Scientist: The target is archaeal ribonuclease P protein component 1: MRKRDALMLYGGEVIGLKIKVTDSLDPTLIGREGWIVDESEKTLIMNVGERGEITVPKKGLRFTVEDFVDSHPSAAIISKLGRVEMDGNMLLHRHHSRLKKVDKIIYSKKGRKEV

The starting minibinder is: SAAEYRAEFLAGGRQFLRQARAFEELVRDPEYRESLRDLREELEPVERLRAALARGEHSEEAYEEYFRMERQVLRRIVLALGEAKEARRRRQ

Predicted starting complex, target first:
């Protein structure tokens, strides 16, 4: 993923994305699928249908973006990239704080293209 | 600080307004109007408070109260929008 695309993706809003957990420090979360309805600095809150809401730690989390609400601000970048897998370590801090820190978060891996 | 809360308030408004607008369009659909009436009524005071806070500077407490109300309603709006999208796909 290009650095510019990573800045747009990780600097954007995650509430309103439908995701599937592909990796987690808690293996019982792997395979869970649902809508991100809220976030804190260290967690995502997912609605997983009739089973309600689960709290998903961002540390060590990887997930694919499966869908998004029609009006989602990141719709264009997600559509451009196609299959999107996100690293939850890059989502530490709430969205507003991420907007101010997105370059630092990405460059914490020495400015590598990996995100 | 109140300045930090105001900066967060201004930065977050775009997301909230986009989702609220999409939700209002969903509620116009007769299929969803009845089932989402209560949520629409919960949205109205949040929108009024946001409009009131958009001018001037306010206390930390005022912004904190607004953020709590915004988060509660936004969570439910996002879920309603997502479930409606899934329901439309199932009918096709």
């Amino acid at each position: 993923m290009r650095k510019r695309d990573a800045l747009m993706l990780y600097g954007g809003e995650v509430i309103g994305l439908k995701i599937k957990v592909t990796d987690s420090l808690d293996p019982t979360l792997i395979g869970r699928e649902g809508w991100i309805v809220d976030e804190s600095e260290k967690t995502l809150i997912m609605n997983v249908g009739e089973r309600g809401e689960i709290t998903v730690p961002k540390k060590g989390l990887r997930f694919t973006v499966e869908d998004f609400v029609d009006s989602h601000p990141s719709a264009a970048i997600i559509s451009k990239l196609g299959r999107v897998e996100m690293d939850g370590n890059m989502l530490l801090h709430r969205h507003h704080s991420r907007l101010k820190k997105v370059d630092k978060i990405i460059y914490s891996k020495k400015g590598r293209k990996e995100v | 600080s109140a300045a930090e809360y105001r900066a967060e308030f201004l930065a977050g408004g775009r997301q909230f307004l986009r989702q609220a607008r999409a939700f209002e369009e969903l509620v116009r659909d007769p299929e969803y109007r009845e089932s989402l009436r209560d949520l629409r009524e919960e949205l109205e005071p949040v929108e009024r408070l946001r409009a009131a806070l958009a001018r001037g500077e306010h206390s930390e407490e005022a912004y904190e109260e607004y953020f709590r109300m915004e988060r509660q309603v936004l969570r439910r709006i996002v879920l309603a929008l997502g479930e409606a999208k899934e329901a439309r796909r199932r009918r096709q």

All structures and effects on binding here are computed rather than measured, reflecting how a structure prediction model judges the interface.

How does the binder fare with A22->L + K85->Y?

Colleague: A22, in helix 1, has no consistent target contact. K85, in helix 3, forms salt bridges with target D67 and D70 and hydrogen-bonds to the backbone of F68. The candidate ranks far lower, with no reliable bound arrangement. Removing a positive charge from that acidic patch is the likelier cause, though the edits aren't separated.

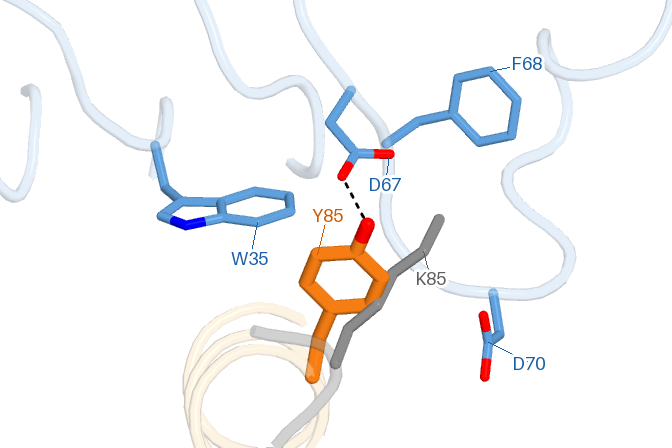
K85->Y beside target W35, D67, F68 and D70, with the old side chain gray, the new one orange and target residues blue. Throughout, dashed lines are the polar contacts of just the one model drawn; the text goes by what most predictions agree on, which may be fewer bonds.

Scientist: What about R75->L + L81->D?

Colleague: Both sit in helix 3. R75 lies against target V37 and pairs with E53, while L81 rests on target V69. The combination is predicted to be severely damaging, and the binder cannot be placed with confidence. Plausibly, leucine forfeits a salt bridge while aspartate brings charge to a nonpolar contact.

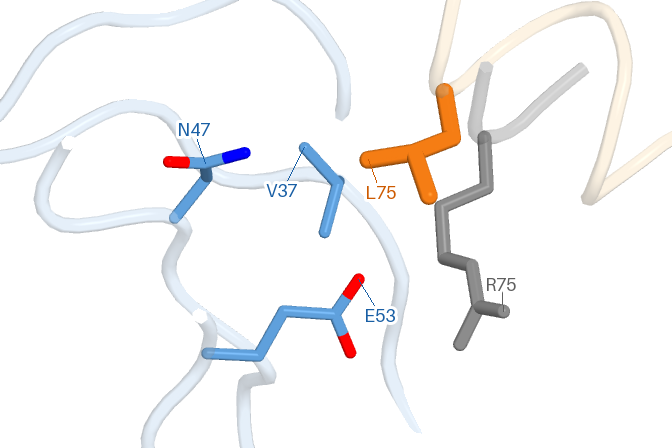
R75->L with target V37, N47 and E53.

Scientist: And E8->N + L81->F + R88->L?

Colleague: E8, in helix 1, pairs with target R94 and touches H96. L81 meets target V69, and R88 forms a salt bridge with target D70. This ranks much lower. The binder shifts: N8 hydrogen-bonds to the target's H96 backbone, F81 contacts target V69 and D70, and L88 has no lasting partner. The lost charge pairs and bulkier ring may outweigh contacts gained elsewhere.

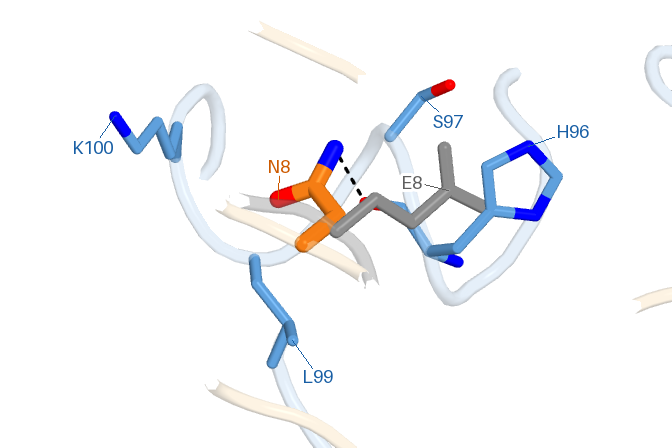
E8->N near target H96, S97, L99 and K100, with the old binder superimposed on the new pose.

Scientist: What happens with E41->R + E47->L + V78->I?

Colleague: The glutamates, in helix 2, make no regular target contact, and V78, in helix 3, touches target I15. This candidate ranks higher and becomes the parent sequence. I78 reaches target G16 and V37 as well as I15, while R41 and L47 stay unengaged. Isoleucine's extra carbon probably fills this nonpolar patch better, although the helix 2 edits could contribute through overall charge.

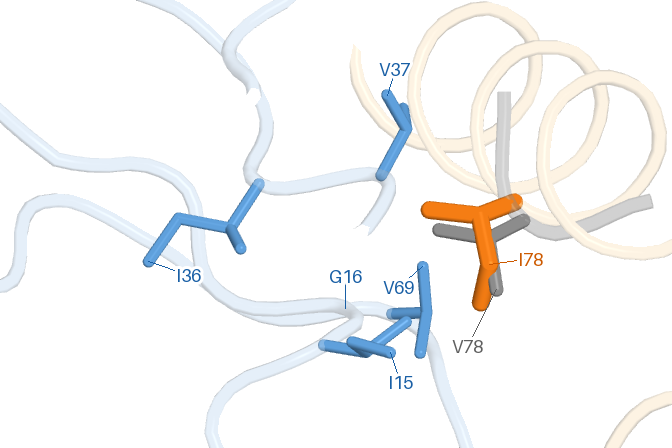
V78->I among target I15, G16, I36, V37 and V69.

Scientist: From that parent sequence, what does A11->T + R75->Y + G82->F do?

Colleague: A11 has no stable partner, R75 lies on target V37 and bridges to D38 and E53, and G82 grazes target W35 and V69. The edits are predicted to be highly damaging, leaving no dependable complex. Tyrosine cannot replace those salt bridges, and phenylalanine may not fit where glycine sits.

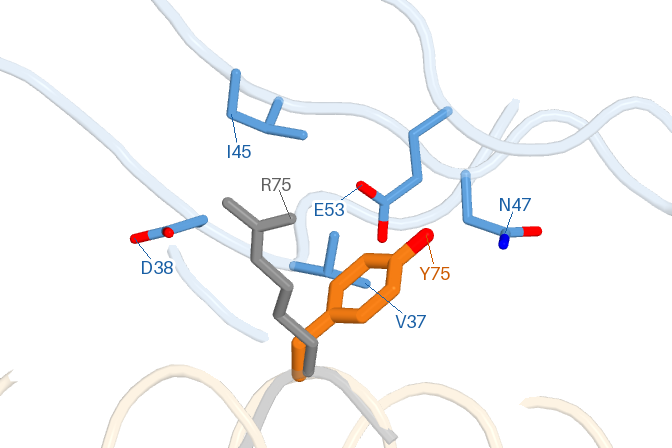
R75->Y near target V37, D38, I45, N47 and E53, with the candidate overlaid on the parent sequence's pose.

Scientist: How about R33->A + A84->G + R88->L?

Colleague: Only R88 engages the target, through D70; R33 in helix 2 and A84 in helix 3 do not. The candidate ranks lower. None of the replacements holds a target contact, so the lost salt bridge is a reasonable suspect, though glycine could also loosen helix 3.

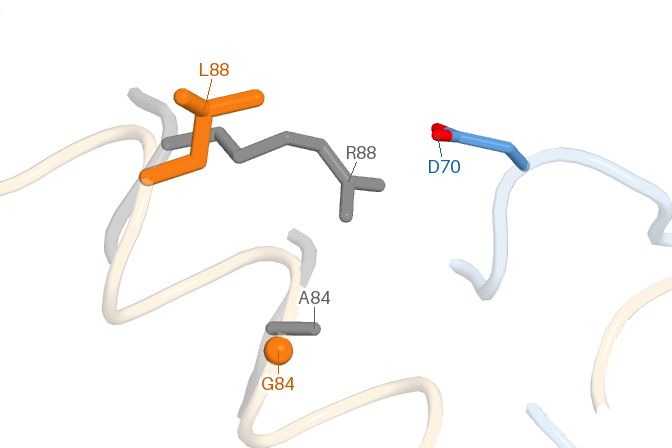
R88->L and A84->G with target D70.

Scientist: What comes of Q15->D + R71->A?

Colleague: Q15, in helix 1, sits against target E13 and P73, and R71, in helix 3, pairs with target D38. These edits are predicted to be tolerated: the ranking is about level, and the parent sequence stays. D15 lies near the like-charged target E13, and A71 loses the salt bridge. Both look unfavorable, so the contacts don't explain the result.

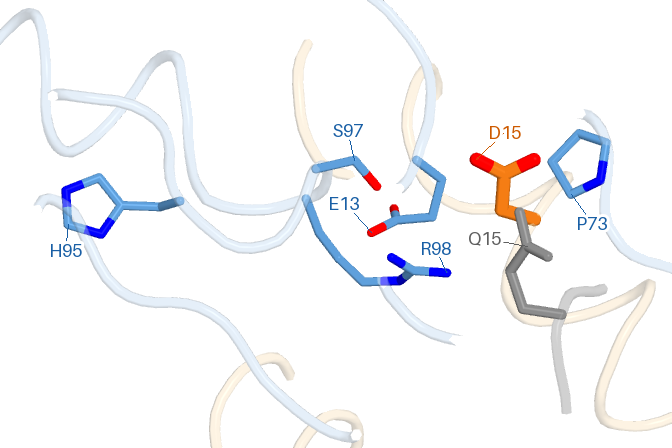
Q15->D with target E13, P73, H95, S97 and R98.

Scientist: And R18->D + R88->N?

Colleague: R18, in helix 1, leans on the target loop at S71 and P73, and R88 pairs with D70 in that loop. This ranks far below the parent sequence. Neither new residue keeps a contact, and binder I78 loses target V37. Replacing two positive side chains with shorter ones, one negative, probably suits this acidic region poorly.

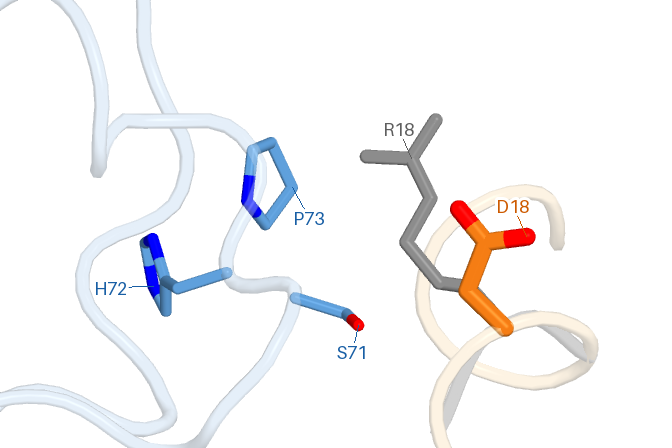
R18->D beside target S71, H72 and P73.

Scientist: Where does L79->G + G82->S land?

Colleague: Along helix 3, L79 contacts target N47, and G82 skims target W35 and V69. The pair is predicted to be damaging. S82 now rests on W35, but G79 only brushes target V37, and binder K85 loses its packing against target D70. New hydrogen bonds from helix 1 apparently don't make up for the lost packing or a more flexible helix.

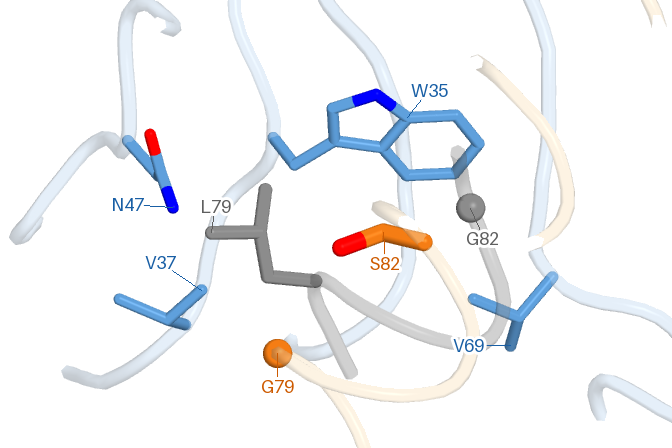
G82->S and L79->G with target W35, V37, N47 and V69.

Scientist: What about K85->Y + E86->Y + R88->Y?

Colleague: All three form salt bridges with the target: K85 with D67 and D70, E86 with K18, and R88 with D70. E86 also lies against target W35. The candidate ranks far lower and has no trustworthy placement. This stretch seems to need complementary charges, which tyrosines cannot supply.

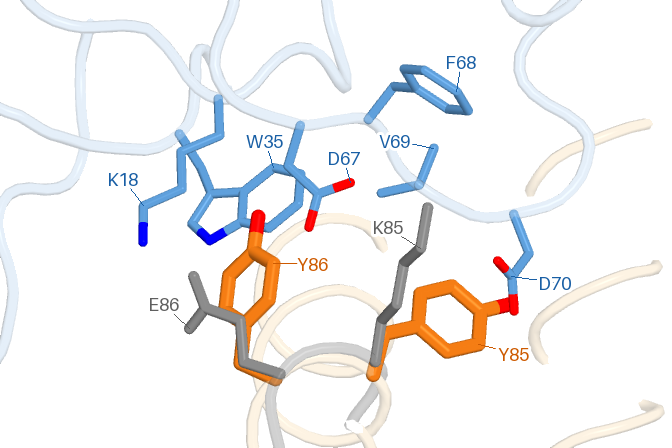
K85->Y and E86->Y near target K18, W35, D67, F68, V69 and D70, overlaid on the parent sequence's pose.

Scientist: How does L79->Q + L81->W + R88->L compare?

Colleague: The original residues meet target N47, V69 and D70, respectively. This set is predicted to be strongly damaging, and its bound position is uncertain. Tryptophan may crowd V69, glutamine offers less nonpolar surface, and leucine cannot pair with D70, but their separate costs are unknown.

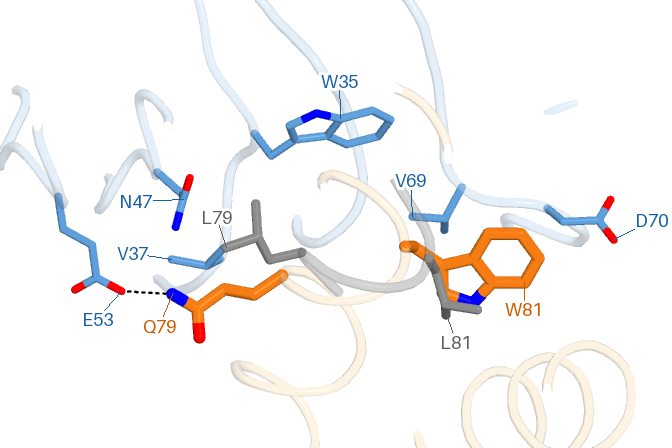
L79->Q and L81->W with target W35, V37, N47, E53, V69 and D70.

Scientist: And Q15->M + K85->L?

Colleague: Q15 touches target E13 and P73, while K85 holds target D67, D70 and the F68 backbone. The result ranks lower. M15 keeps both neighbors, but L85 makes only glancing contacts, and binder L81 comes off target V69. The loss likely stems from leucine lacking the charged amino group behind lysine's salt bridges and hydrogen bond.

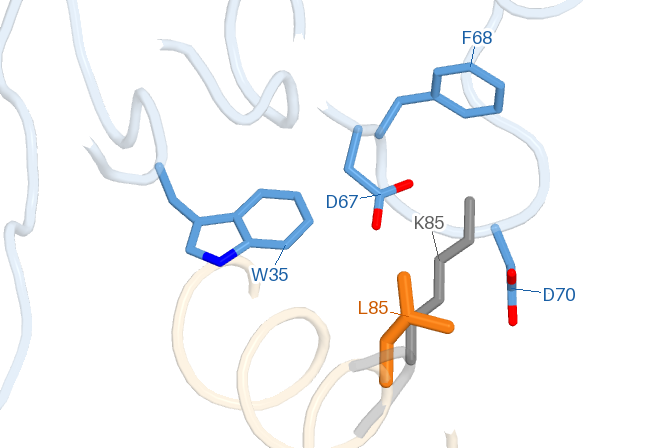
K85->L beside target W35, D67, F68 and D70.

Scientist: What follows from E86->Y + R89->K?

Colleague: Near the end of helix 3, E86 pairs with target K18 and touches W35, and R89 pairs with target D67. The edits are predicted to be very damaging. K89 preserves its salt bridge, whereas Y86 has no persistent contact, and binder I78 loses target V37. That points toward position 86, without isolating it.

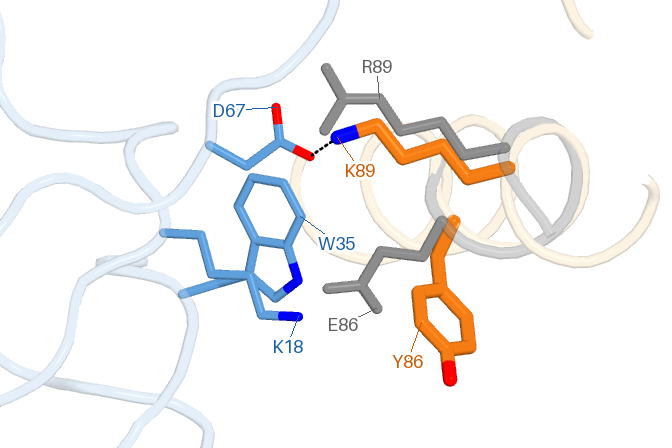
E86->Y and R89->K with target K18, W35 and D67.

Scientist: How about E8->V + R71->A + R75->M?

Colleague: In this parent sequence, E8 only grazes target H96. Both arginines pair with target D38, and R75 also reaches target E53 and V37. This ranks much lower, with no convincing bound structure. Since R71->A is tolerated alongside Q15->D, losing R75, or both partners of D38 together, is the likelier problem. E8->V may also contribute.

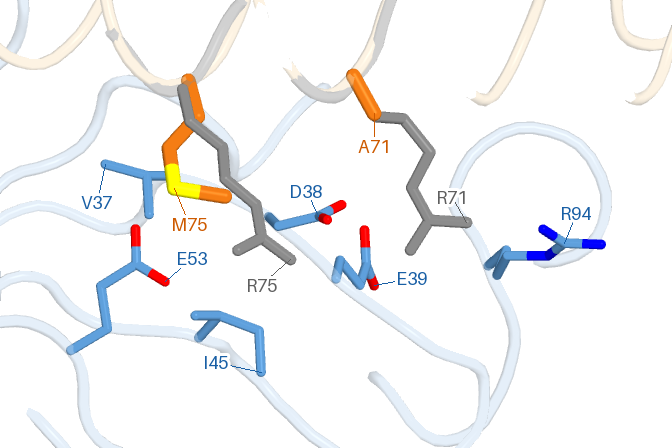
R75->M and R71->A near target V37, D38, E39, I45, E53 and R94, overlaid on the parent sequence's pose.

Scientist: What does Q19->H + E83->Q do?

Colleague: Q19, in helix 1, lightly brushes the target loop from V69 to P73, and E83, in helix 3, has no settled contact. The pair is predicted to be advantageous and joins the parent sequence. H19 lies against target S71 and hydrogen-bonds to it, while Q83 just reaches target W35. Binder Y5 also gains target K101, and binder E8 gains target S97 and the R98 backbone. Histidine may anchor helix 1 better, though removing E83's charge could also help.

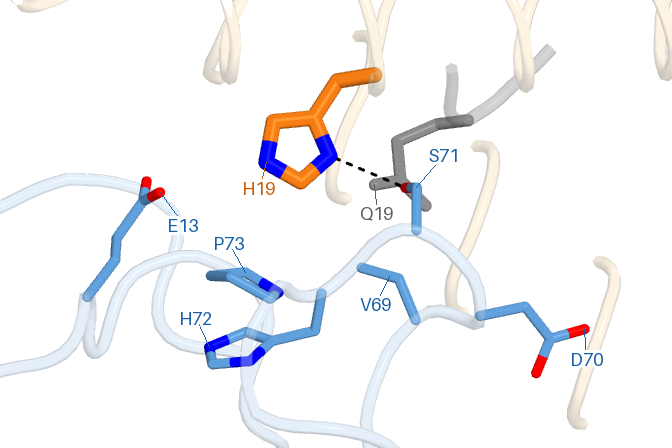
Q19->H with target E13, V69, D70, S71, H72 and P73.

Scientist: And Q15->L + I78->L + G82->A?

Colleague: Q15 now hydrogen-bonds to the target's S71 backbone and touches P73. I78 covers target I15, G16 and V37, and G82 skims target W35 and V69. The candidate ranks far lower. L15 contacts target E13 and P73 without that hydrogen bond, L78 keeps only I15, and A82 meets W35. The recent gains at binder Y5 and E8 disappear. Leucine's different branching probably fits worse at 78, and the missing hydrogen bond may unsettle helix 1.

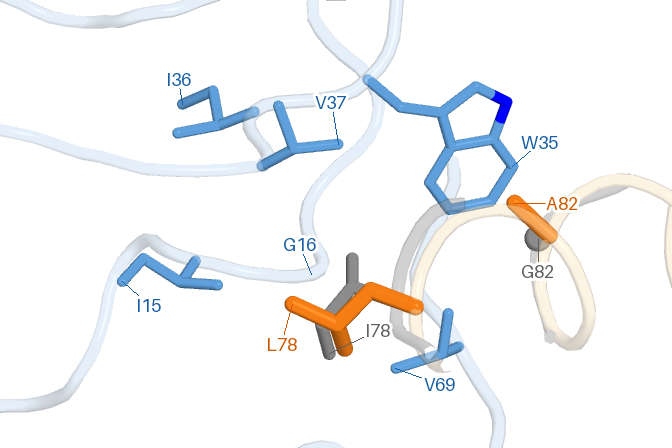
I78->L and G82->A among target I15, G16, W35, I36, V37 and V69.

Scientist: Which design is best overall?

Colleague: The one carrying Q19->H + E41->R + E47->L + V78->I + E83->Q. It ranks far higher than the start, with a confidently predicted interface. Its sequence is: SAAEYRAEFLAGGRQFLRHARAFEELVRDPEYRESLRDLRRELEPVLRLRAALARGEHSEEAYEEYFRMERQVLRRIILALGQAKEARRRRQ

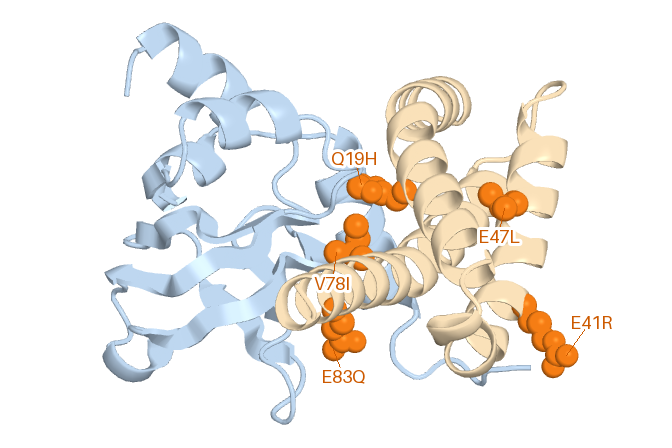
The final complex, with the target pale blue, the binder pale orange and side chains that differ from the start as orange spheres.

Scientist: So what does this target want from a binder?

Colleague: The predictions favor a helix 3 with a nonpolar center flanked by matching charges, although grouped edits make each position's role an inference. Isoleucine at 78 fits target I15, G16 and V37, with leucines at 79 and 81 against target N47 and V69. On one side, R75 pairs with target D38 and E53, supported by the seemingly more dispensable R71. On the other, K85 meets target D67 and D70, R89 meets D67, and E86 meets target K18 and W35. Every candidate replacing R88 ranks lower, though its salt bridge is not among the final contacts.

In helix 1, the predictions favor hydrogen-bonding side chains, with H19 and Q15 at target S71 and E8 at the target's R98 backbone. They disfavor combinations that swap the charges at 75, 85 or 86 for nonpolar or aromatic groups, put an acid or a large ring at 81, replace the leucine at 79, or enlarge the glycine at 82.